# Nanobody against a Lactobacillales glutaredoxin, mutation by mutation

The target is glutaredoxin from Lactobacillales; the sequence may be one domain of it.

Target sequence: MNEKTLYFSSLCPDTVPFKAAMERLGVTAREVDITASMRNLKEFLRLRDNEAVFTPRKEQGMVGVPCLVYGGDYIFEVSDLEERFAN

Starting nanobody sequence: QVQLVESGGGLVQAGGSLRLSCAASGITFSNYLMAWYRQDPGKQRALVARIGKSGRTVYDDSVKGRFTISRDNAKNTVHLQMNSLKPEDTAVYYCNADSPSDLFPYWGQGTQVTVSS

Backbone model:
């Protein structure tokens, strides 16, 4: 199983509240800024292009970040992050 | 050294029950999110049930009303009560322990559950 990995962009406004929630909850992850390099972008696109969980976001023209990936689970929303780790 | 040791798997007829147990050592158990995952051949492990530090539970839709996850922090154990078993519940079941600060979760070695018709 791969380690906890946060895919995000420093250019995405949703990044700030998502990372703040991770800090509040003490969540540690490998961080991959998809806008910092083509390597990082390609890593993310392998997931986005092959995992069905991204389909709703792709249909809405969304990139699909921030996204915490862990153990086959995908977390896109602060509320889901809190629900998973707060209790 | 962290260990998660599953027990309680086996062969059971459809409609029957099994109780899976997972004994944890080497962690501060009350700080961990505990879960059961299942794995079918050739597929990734899929969540069956999760229980948080405060006891809040989440279930896969296919097992709601039939399976119950519980934890005993005094004994460092997590359980999965599996009732009304169906042949499609046949899989290897894995215990999982996770904390926000760990980069990698801990896994048990798995226990086989086989449900015959």
């Amino acid at each position: 199983m791969n380690e906890k990995t946060l895919y995000f962009s420093s250019l995405c406004p949703d990044t700030v509240p998502f990372k703040a929630a991770m800090e509040r909850l003490g969540v540690t992850a490998r961080e991959v800024d998809i806008t910092a390099s083509m390597r990082n972008l390609k890593e993310f696109l392998r997931l986005r292009d092959n995992e069905a969980v991204f389909t709703p976001r792709k249909e809405q023209g969304m990139v699909g970040v921030p996204c915490l990936v862990y153990g086959g689970d995908y977390i896109f929303e602060v509320s889901d992050l809190e629900e998973r780790f707060a209790n | 050294q962290v260990q998660l040791v599953e027990s309680g798997g086996g062969l059971v007829q459809a409609g029957g029950s099994l109780r899976l147990s997972c004994a944890a050592s080497g962690i501060t158990f009350s700080n961990y999110l505990m879960a059961w995952y299942r794995q079918d051949p050739g597929k990734q492990r899929a969540l069956v049930a999760r229980i948080g530090k405060s006891g809040r539970t989440v279930y896969d839709d296919s097992v709601k009303g039939r399976f119950t996850i519980s934890r005993d922090n005094a004994k460092n154990t997590v359980h999965l009560q599996m009732n009304s078993l169906k042949p499609e519940d046949t899989a290897v079941y894995y215990c999982n322990a996770d904390s926000p600060s760990d980069l990698f979760p801990y896994w048990g070695q798995g226990t086989q559950v086989t449900v015959s018709s």

The structures here are computed models, and whether each change helps or hurts binding is likewise a computed prediction that nobody has checked by measurement. Residues are numbered straight along each chain, not by an antibody scheme.

## Into CDR3: residues 98 and 99

Trial 1 is D98G. Binding of the target by this binder after D98G is predicted to deteriorate, so the starting design remains the running best. Asp98 sits early in CDR3, the third variable loop of the nanobody, and in the starting model it forms salt bridges with the target's Lys4 and Arg84. With glycine there, the model no longer settles on a trustworthy placement, so there are no new contacts to read. The likely reason is simple: glycine has no side chain, and so no negative charge to offer two positive residues.

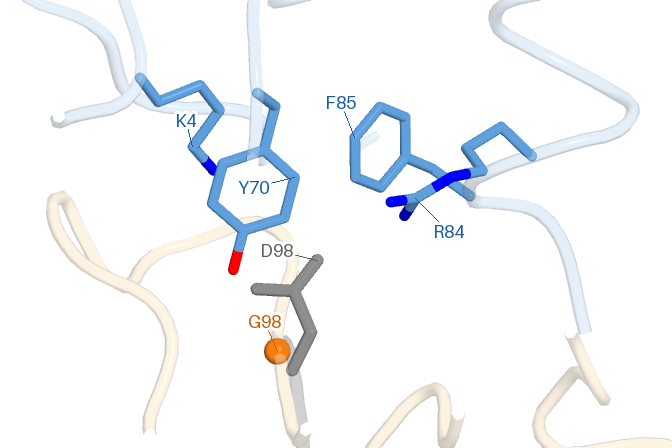
Close-up of D98G, with the old side chain in gray, the new one in orange and the target's Lys4, Tyr70, Arg84 and Phe85 in blue. Dashes in these pictures mark polar contacts in a single prediction; a bond that most other predictions lack is treated as absent in the text.

Trial 2 moves one residue along, to S99T. The S99T variant is likely to bind the target more avidly than the running best, and it becomes the new running best. Ser99 touches the target through its backbone, which hydrogen-bonds to Lys4. Thr99 does exactly the same. Threonine is serine plus a methyl group, but nothing in the contacts shows that methyl doing a job at the interface, so the predicted gain goes unexplained.

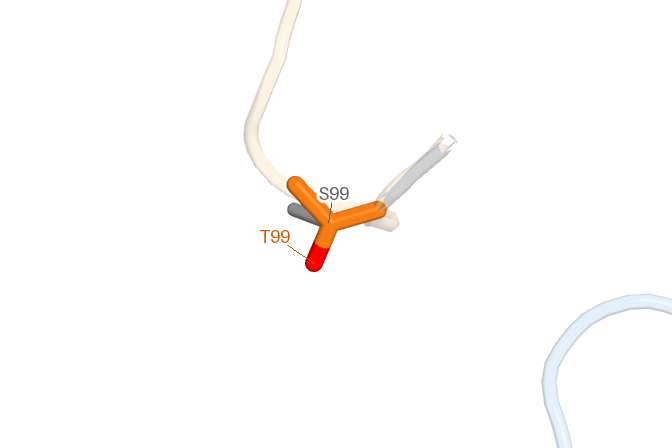
Close-up of S99T, with the old side chain in gray and the new one in orange; no target residue is close enough to be drawn.

## CDR1: residue 33

Trial 3 is L33Q. When L33Q is introduced, the complex with the target is predicted to be no different, and the mutation is not carried forward. Leu33, in the first variable loop, packs on the target's Phe85. Gln33 swaps that greasy contact for polar ones: its side chain hydrogen-bonds to the backbone of Arg84 and Ala86, and to Arg84's side chain. My reading is that the new hydrogen bonds roughly pay for the lost hydrophobic packing.

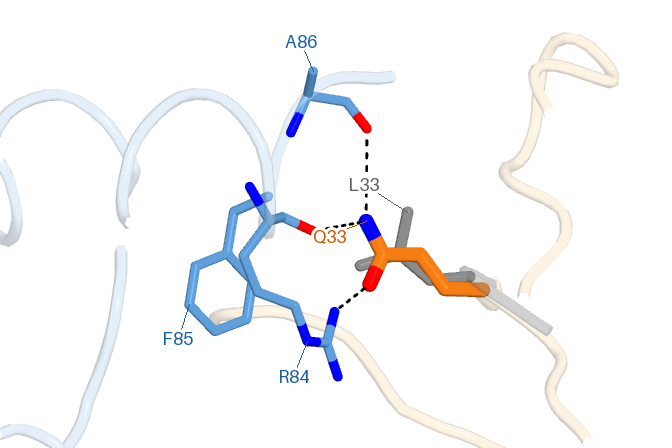
Close-up of L33Q, with the old side chain in gray, the new one in orange and the target's Arg84, Phe85 and Ala86 in blue.

## Back along CDR3: residues 105, 100 and 96

Trial 4 is P105D, near the far end of CDR3. Checked P105D in silico; it looks like a binder upgrade, and it joins S99T in the running best. Pro105 packs on the target's Asn2 and Tyr70. Asp105 still packs on Tyr70, and its backbone now pairs with the backbone of Asn2. Elsewhere on the binder, Arg56 gains packing on Ala86, Asp98 gains packing on Tyr70, and the backbone of Ser101 picks up a hydrogen bond to Thr28. Proline's backbone is less able to hydrogen-bond than that of other residues, so the new pairing with Asn2 is a plausible source of the gain.

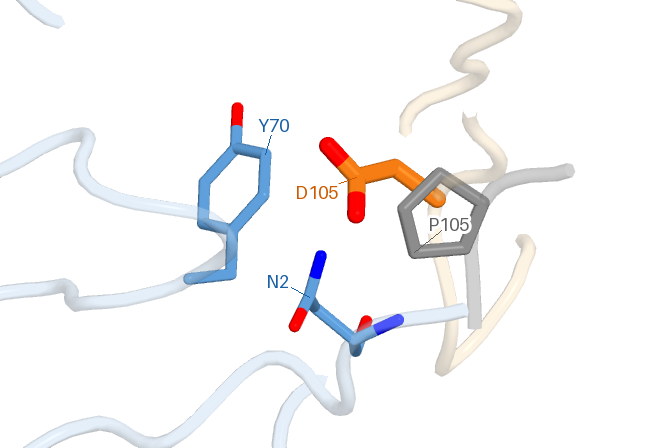
Close-up of P105D, with the old side chain in gray, the new one in orange and the target's Asn2 and Tyr70 in blue.

Trial 5 stays at the same position with D105K. Think of D105K as a large predicted downgrade to binding; Asp105 stays. The contacts at stake are the ones just described, the backbone pairing with Asn2 and the packing on Tyr70. For Lys105 the model offers no placement worth trusting. Lysine is both longer than aspartate and oppositely charged, and either could be the problem; this trial can't separate them.

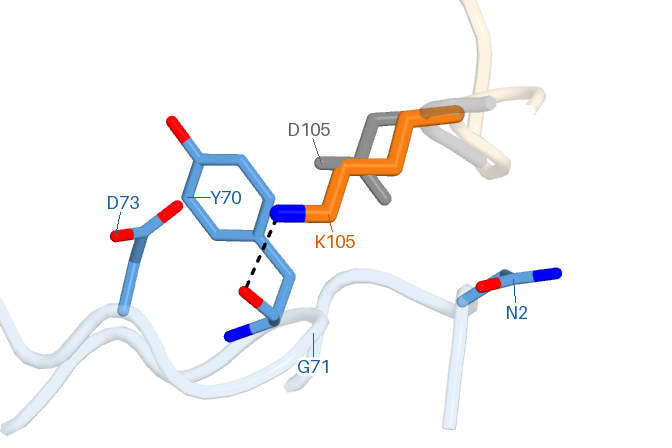
Close-up of D105K, with the old side chain in gray, the new one in orange and the target's Asn2, Tyr70, Gly71 and Asp73 in blue.

Trial 6 is P100L. The modeled complex suggests that P100L, versus the running best, greatly loosens binding to the target, and Pro100 is kept. This proline, in the middle of CDR3, packs on the target's Val27 and Phe85 while its backbone pairs with that of Thr28. The leucine version has no reliable modeled position. Leucine is also hydrophobic, so lost greasiness is a poor explanation. Its bulkier, more flexible side chain is a better guess.

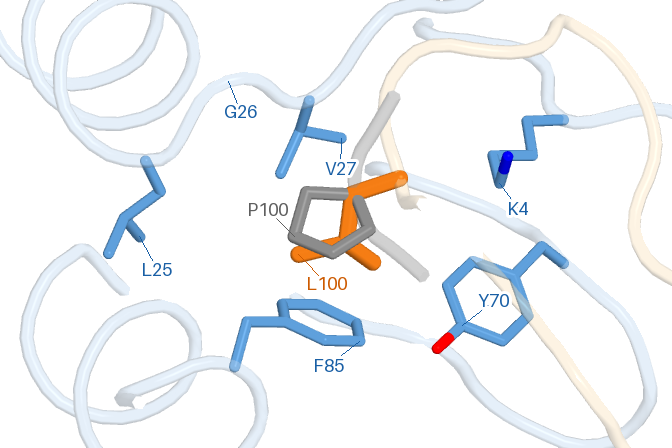
Close-up of P100L, with the old side chain in gray, the new one in orange and the target's Lys4, Leu25, Gly26, Val27, Tyr70 and Phe85 in blue.

Trial 7 is N96D, at the start of CDR3. Binding of the target by this binder after N96D is predicted to deteriorate badly, so the mutation is dropped. Asn96 only grazes the target's Arg84, and Asp96 holds no lasting contact at all. Around it, Arg50 gains a salt bridge with Asp73 and Lys53 a hydrogen bond to Asn87, while Arg56 loses its packing on Asn87. These contacts don't account for so large a drop. A negative charge near Arg84 might even have been expected to help.

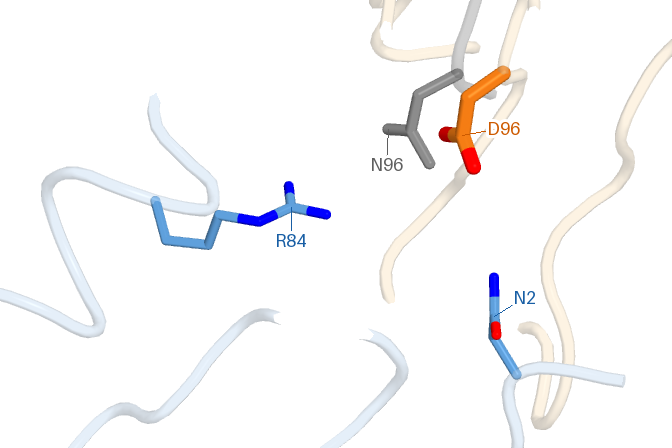
Close-up of N96D, with the old side chain in gray, the new one in orange and the target's Asn2 and Arg84 in blue.

## CDR2 and the tip of CDR3: residues 56, 104 and 53

Trial 8 is R56L, in the second variable loop. The R56L variant is likely to bind the target far less avidly than the running best, which stands. In the current model Arg56 packs on the target's Ala86 and Asn87, and in the starting model it also forms a salt bridge with Glu83. Leu56 leaves the model without a dependable pose. Leucine can pack but carries no charge, so losing the attraction to Glu83 is the probable cost.

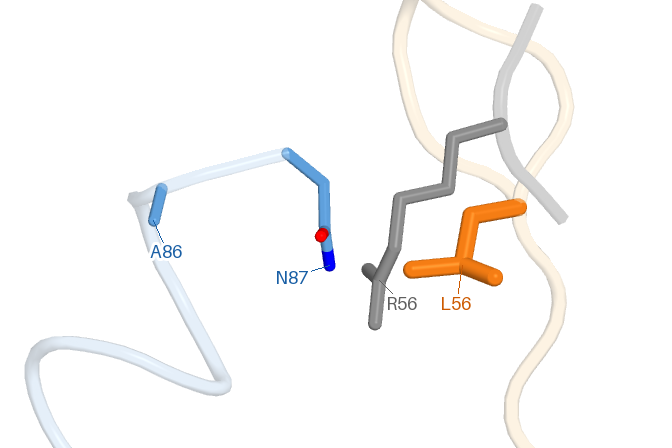
Close-up of R56L, with the old side chain in gray, the new one in orange and the target's Ala86 and Asn87 in blue.

Trial 9 is F104Y, back in CDR3. When F104Y is introduced, the complex with the target is predicted to be about as tight as before, and phenylalanine is kept. Phe104 packs on the target's Met1, Asn2 and Glu3, and Tyr104 packs on the same three. Both side chains carry an aromatic ring of the same size, which probably explains why the added hydroxyl makes so little difference.

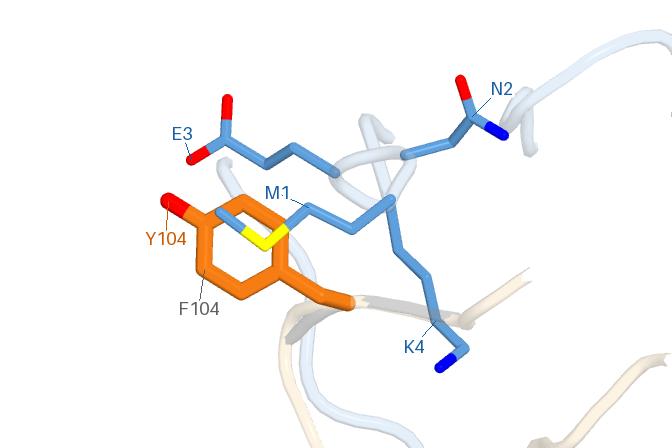
Close-up of F104Y, with the old side chain in gray, the new one in orange and the target's Met1, Asn2, Glu3 and Lys4 in blue.

Trial 10 is K53N, in CDR2. Checked K53N in silico; it looks like a binder downgrade, and Lys53 remains. Neither side chain does much in its model: lysine and asparagine each come only marginally close to the target's Asn87. The visible losses are next door and further off, where Ser54 gives up its backbone pairing with Asn87 and Asp98 its packing on Tyr70. Asparagine is shorter than lysine and has no charge, which may be why it serves less well here.

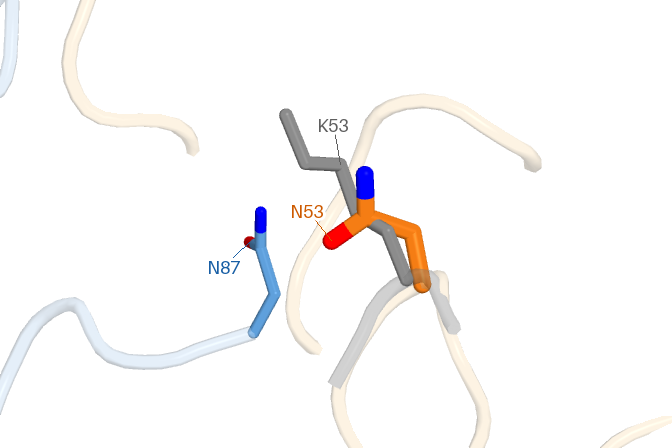
Close-up of K53N, with the old side chain in gray, the new one in orange and the target's Asn87 in blue.

## Residue 105 again, then the base of the paratope

Trial 11 is D105S. Think of D105S as a predicted upgrade to binding; serine goes into the running best in place of aspartate. The contacts are the same before and after: backbone pairing with the target's Asn2 and packing on Tyr70. They therefore don't explain the gain. What the result does suggest is that a negative charge isn't needed at this position, and that a small, neutral, polar residue suits it.

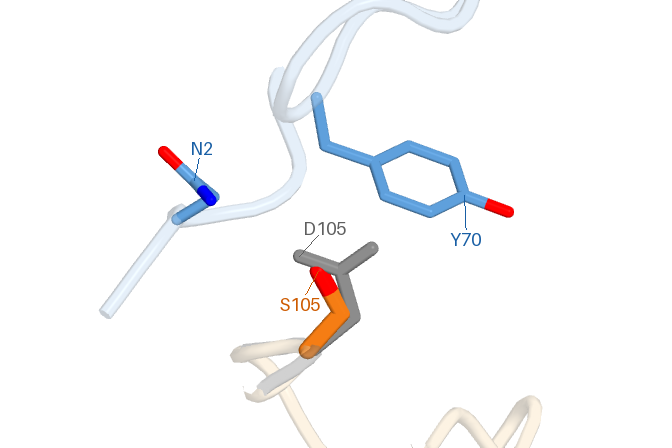
Close-up of D105S, with the old side chain in gray, the new one in orange and the target's Asn2 and Tyr70 in blue.

Trial 12 is R50N, at the start of CDR2. The modeled complex suggests that R50N, versus the running best, loosens binding to the target by a wide margin, so Arg50 stays. Arg50 packs on the target's Arg84 despite the like charges, and in the starting model it also forms a salt bridge with Asp73. Asn50 hydrogen-bonds to Asn87 instead. The neighbors rearrange too: Leu33 trades Phe85 for Asn87, Tyr37 trades its hydrogen bond to Asp73 for one to Arg84, and Gln44 loses its hydrogen bond to Glu51. Removing a positive charge from the neighborhood of Asp73 is a reasonable suspect.

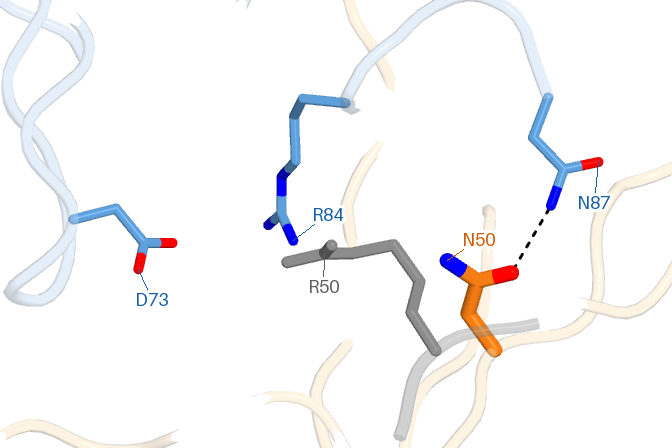
Close-up of R50N, with the old side chain in gray, the new one in orange and the target's Asp73, Arg84 and Asn87 in blue.

Trial 13 is N96Y. Binding of the target by this binder after N96Y is predicted to deteriorate, and Asn96 is kept. Where asparagine only skims Arg84, Tyr96 packs on the target's Gly71. Three contacts vanish elsewhere: Leu33 on Phe85, the backbone pairing of Ser54 with Asn87, and the salt bridge from Asp98 to Lys4. The bulk of tyrosine may be what pushes these neighbors aside, although size can't explain N96D, since aspartate is about as big as asparagine.

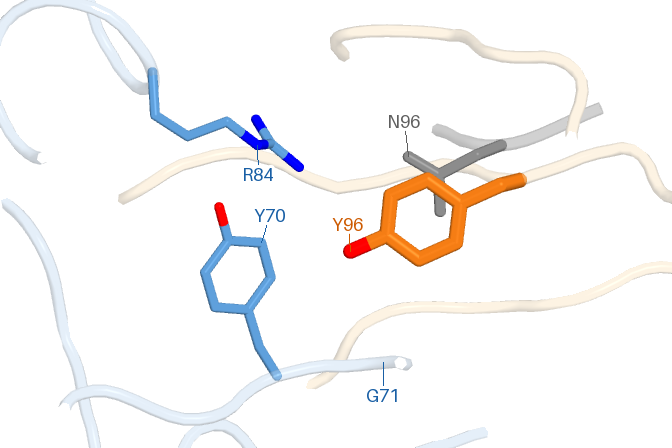
Close-up of N96Y, with the old side chain in gray, the new one in orange and the target's Tyr70, Gly71 and Arg84 in blue.

Trial 14 is Y106R, at the end of CDR3. The Y106R variant is likely to bind the target far less avidly than the running best, and it is not adopted. Neither Tyr106 nor Arg106 holds a stable contact with the target. The losses are all in CDR2: Ser54 loses its backbone pairing with Asn87, and Arg56 loses both its salt bridge with Glu83 and its packing on Ala86. The effect therefore looks indirect, perhaps because the aromatic ring helps support the binder's own loops.

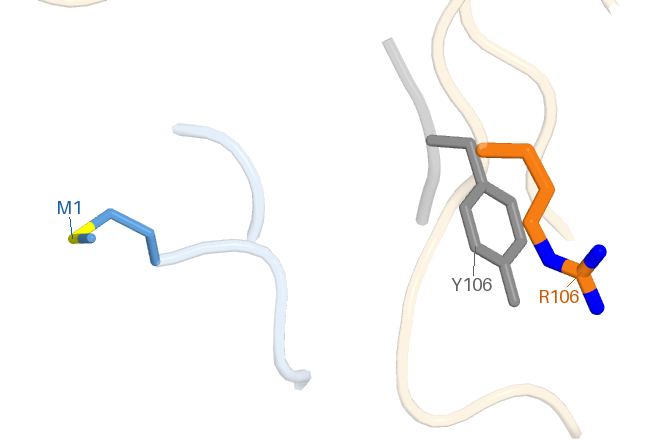
Close-up of Y106R, with the old side chain in gray, the new one in orange and the target's Met1 in blue.

Trial 15 is D98R. When D98R is introduced, the complex with the target is predicted to be much weaker, and Asp98 stays. By this point Asp98 has salt bridges with the target's Lys4 and Arg84, plus a hydrogen bond to Tyr70 and packing against it. The arginine variant gets no believable pose. Putting a positive charge where two positive target residues meet the binder should cause repulsion, which fits with glycine, merely neutral, also falling short here.

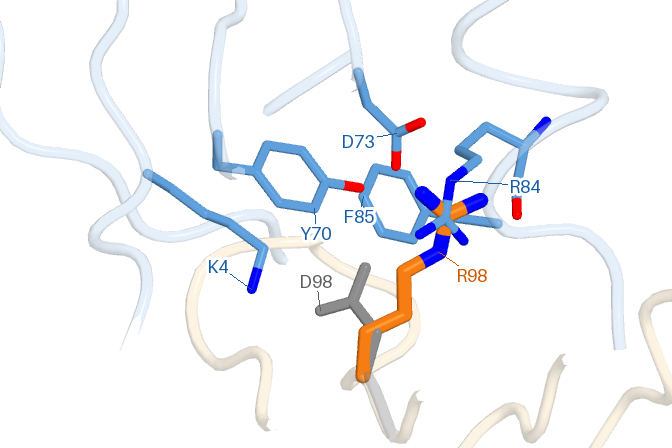
Close-up of D98R, with the variant laid onto the earlier design's pose, the old side chain in gray, the new one in orange and the target's Lys4, Tyr70, Asp73, Arg84 and Phe85 in blue.

Trial 16 is R50Y. Checked R50Y in silico; it looks like a severe binder downgrade, and Arg50 stays. Tyr50 does find contacts: it still packs on the target's Arg84, and its side chain hydrogen-bonds to the backbone of Glu83 and Arg84. Tyr37 also gains a hydrogen bond to Arg84, Arg56 one to the backbone of Ala86, and Val58 packs on Glu83. Against that, Ser54 loses its backbone pairing with Asn87, and Arg56 loses its salt bridge with Glu83 and its packing on Asn87. Like asparagine, tyrosine lacks arginine's positive charge, so the same suspicion applies.

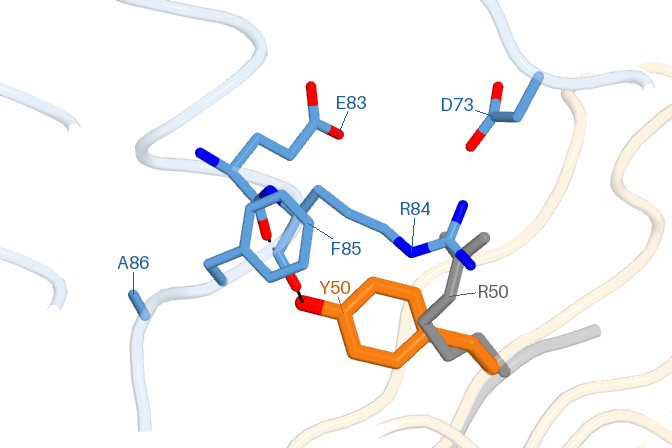
Close-up of R50Y, with the old side chain in gray, the new one in orange and the target's Asp73, Glu83, Arg84, Phe85 and Ala86 in blue.

## CDR2 and CDR3 once more: residues 53 and 103

Trial 17 is K53R. Think of K53R as a predicted upgrade to binding; it enters the running best. In the current model Lys53 pairs with the target's Asn87 backbone to backbone. Arg53 reaches out with its side chain instead, hydrogen-bonding to the backbone of Phe85 and to Asn87, while Arg56 loses its packing on Ala86. Arginine keeps the positive charge and has more capacity for hydrogen bonds than lysine, which probably accounts for the gain.

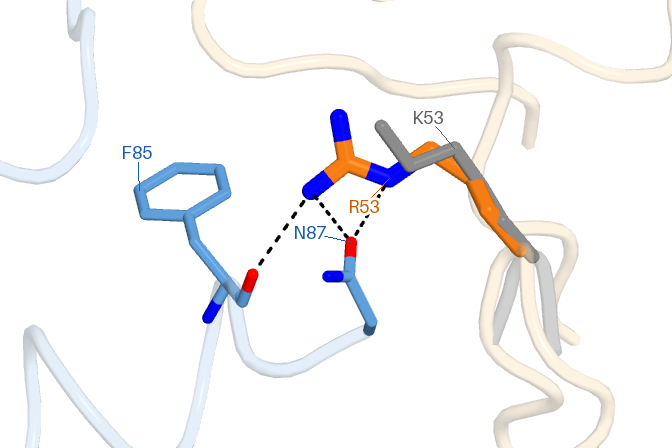
Close-up of K53R, with the old side chain in gray, the new one in orange and the target's Phe85 and Asn87 in blue.

Trial 18 is L103V, in CDR3. The modeled complex suggests that L103V, versus the running best, loosens binding to the target, so leucine stays. Leu103 packs on the target's Glu3, Thr28 and Ala29, and its backbone pairs with that of Lys4. Val103 keeps the pairing and the packing on Thr28 and Ala29, but lets go of Glu3. Valine is shorter, so lost reach is the natural inference.

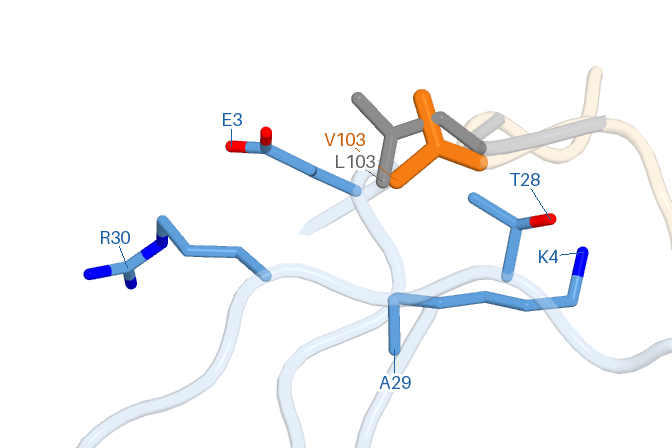
Close-up of L103V, with the old side chain in gray, the new one in orange and the target's Glu3, Lys4, Thr28, Ala29 and Arg30 in blue.

The best design overall is therefore the one from trial 17. It differs from the start at three positions, with Arg53, Thr99 and Ser105, and is predicted to bind far better than the starting nanobody.

Final nanobody sequence: QVQLVESGGGLVQAGGSLRLSCAASGITFSNYLMAWYRQDPGKQRALVARIGRSGRTVYDDSVKGRFTISRDNAKNTVHLQMNSLKPEDTAVYYCNADTPSDLFSYWGQGTQVTVSS

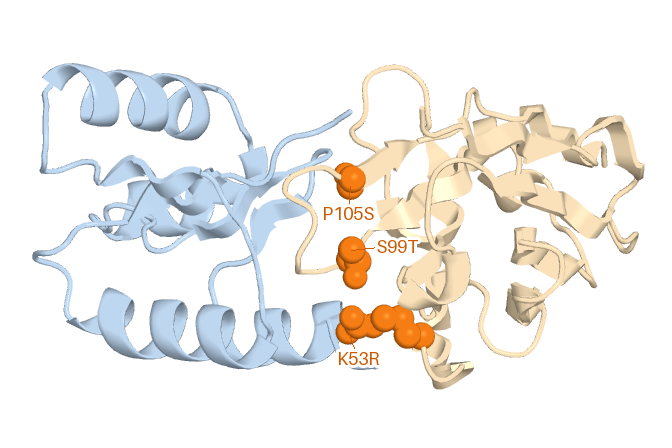
The whole final complex, with the target in pale blue, the binder in pale orange and the side chains that differ from the start as orange spheres.

## What this target wants from a binder

The predictions favor charges that match the target's. Position 98 wants a negative side chain facing the target's Lys4 and Arg84; neutral glycine and positive arginine both do worse. CDR2 wants positive ones. Arg50 outperforms asparagine and tyrosine by a wide margin, even when the replacement makes contacts of its own. Arg56, near Glu83, outperforms leucine, the only alternative tried. At 53, arginine is favored over lysine, and lysine over asparagine.

CDR3 also needs the right shapes. Pro100 fits against Val27 and Phe85 where leucine does not, and Leu103 is favored over the shorter valine. Position 104 wants an aromatic ring, with phenylalanine and tyrosine about equal. Position 105 favors small and polar: serine over aspartate, aspartate over proline, and lysine to be avoided. Threonine at 99 is favored over serine, for no visible reason.

Position 33 is tolerant, taking leucine or glutamine about equally well. Asn96 and Tyr106 are the ones to be careful with: they barely engage the target themselves, yet every replacement tried there is predicted to weaken binding. A residue with few contacts isn't necessarily free to change.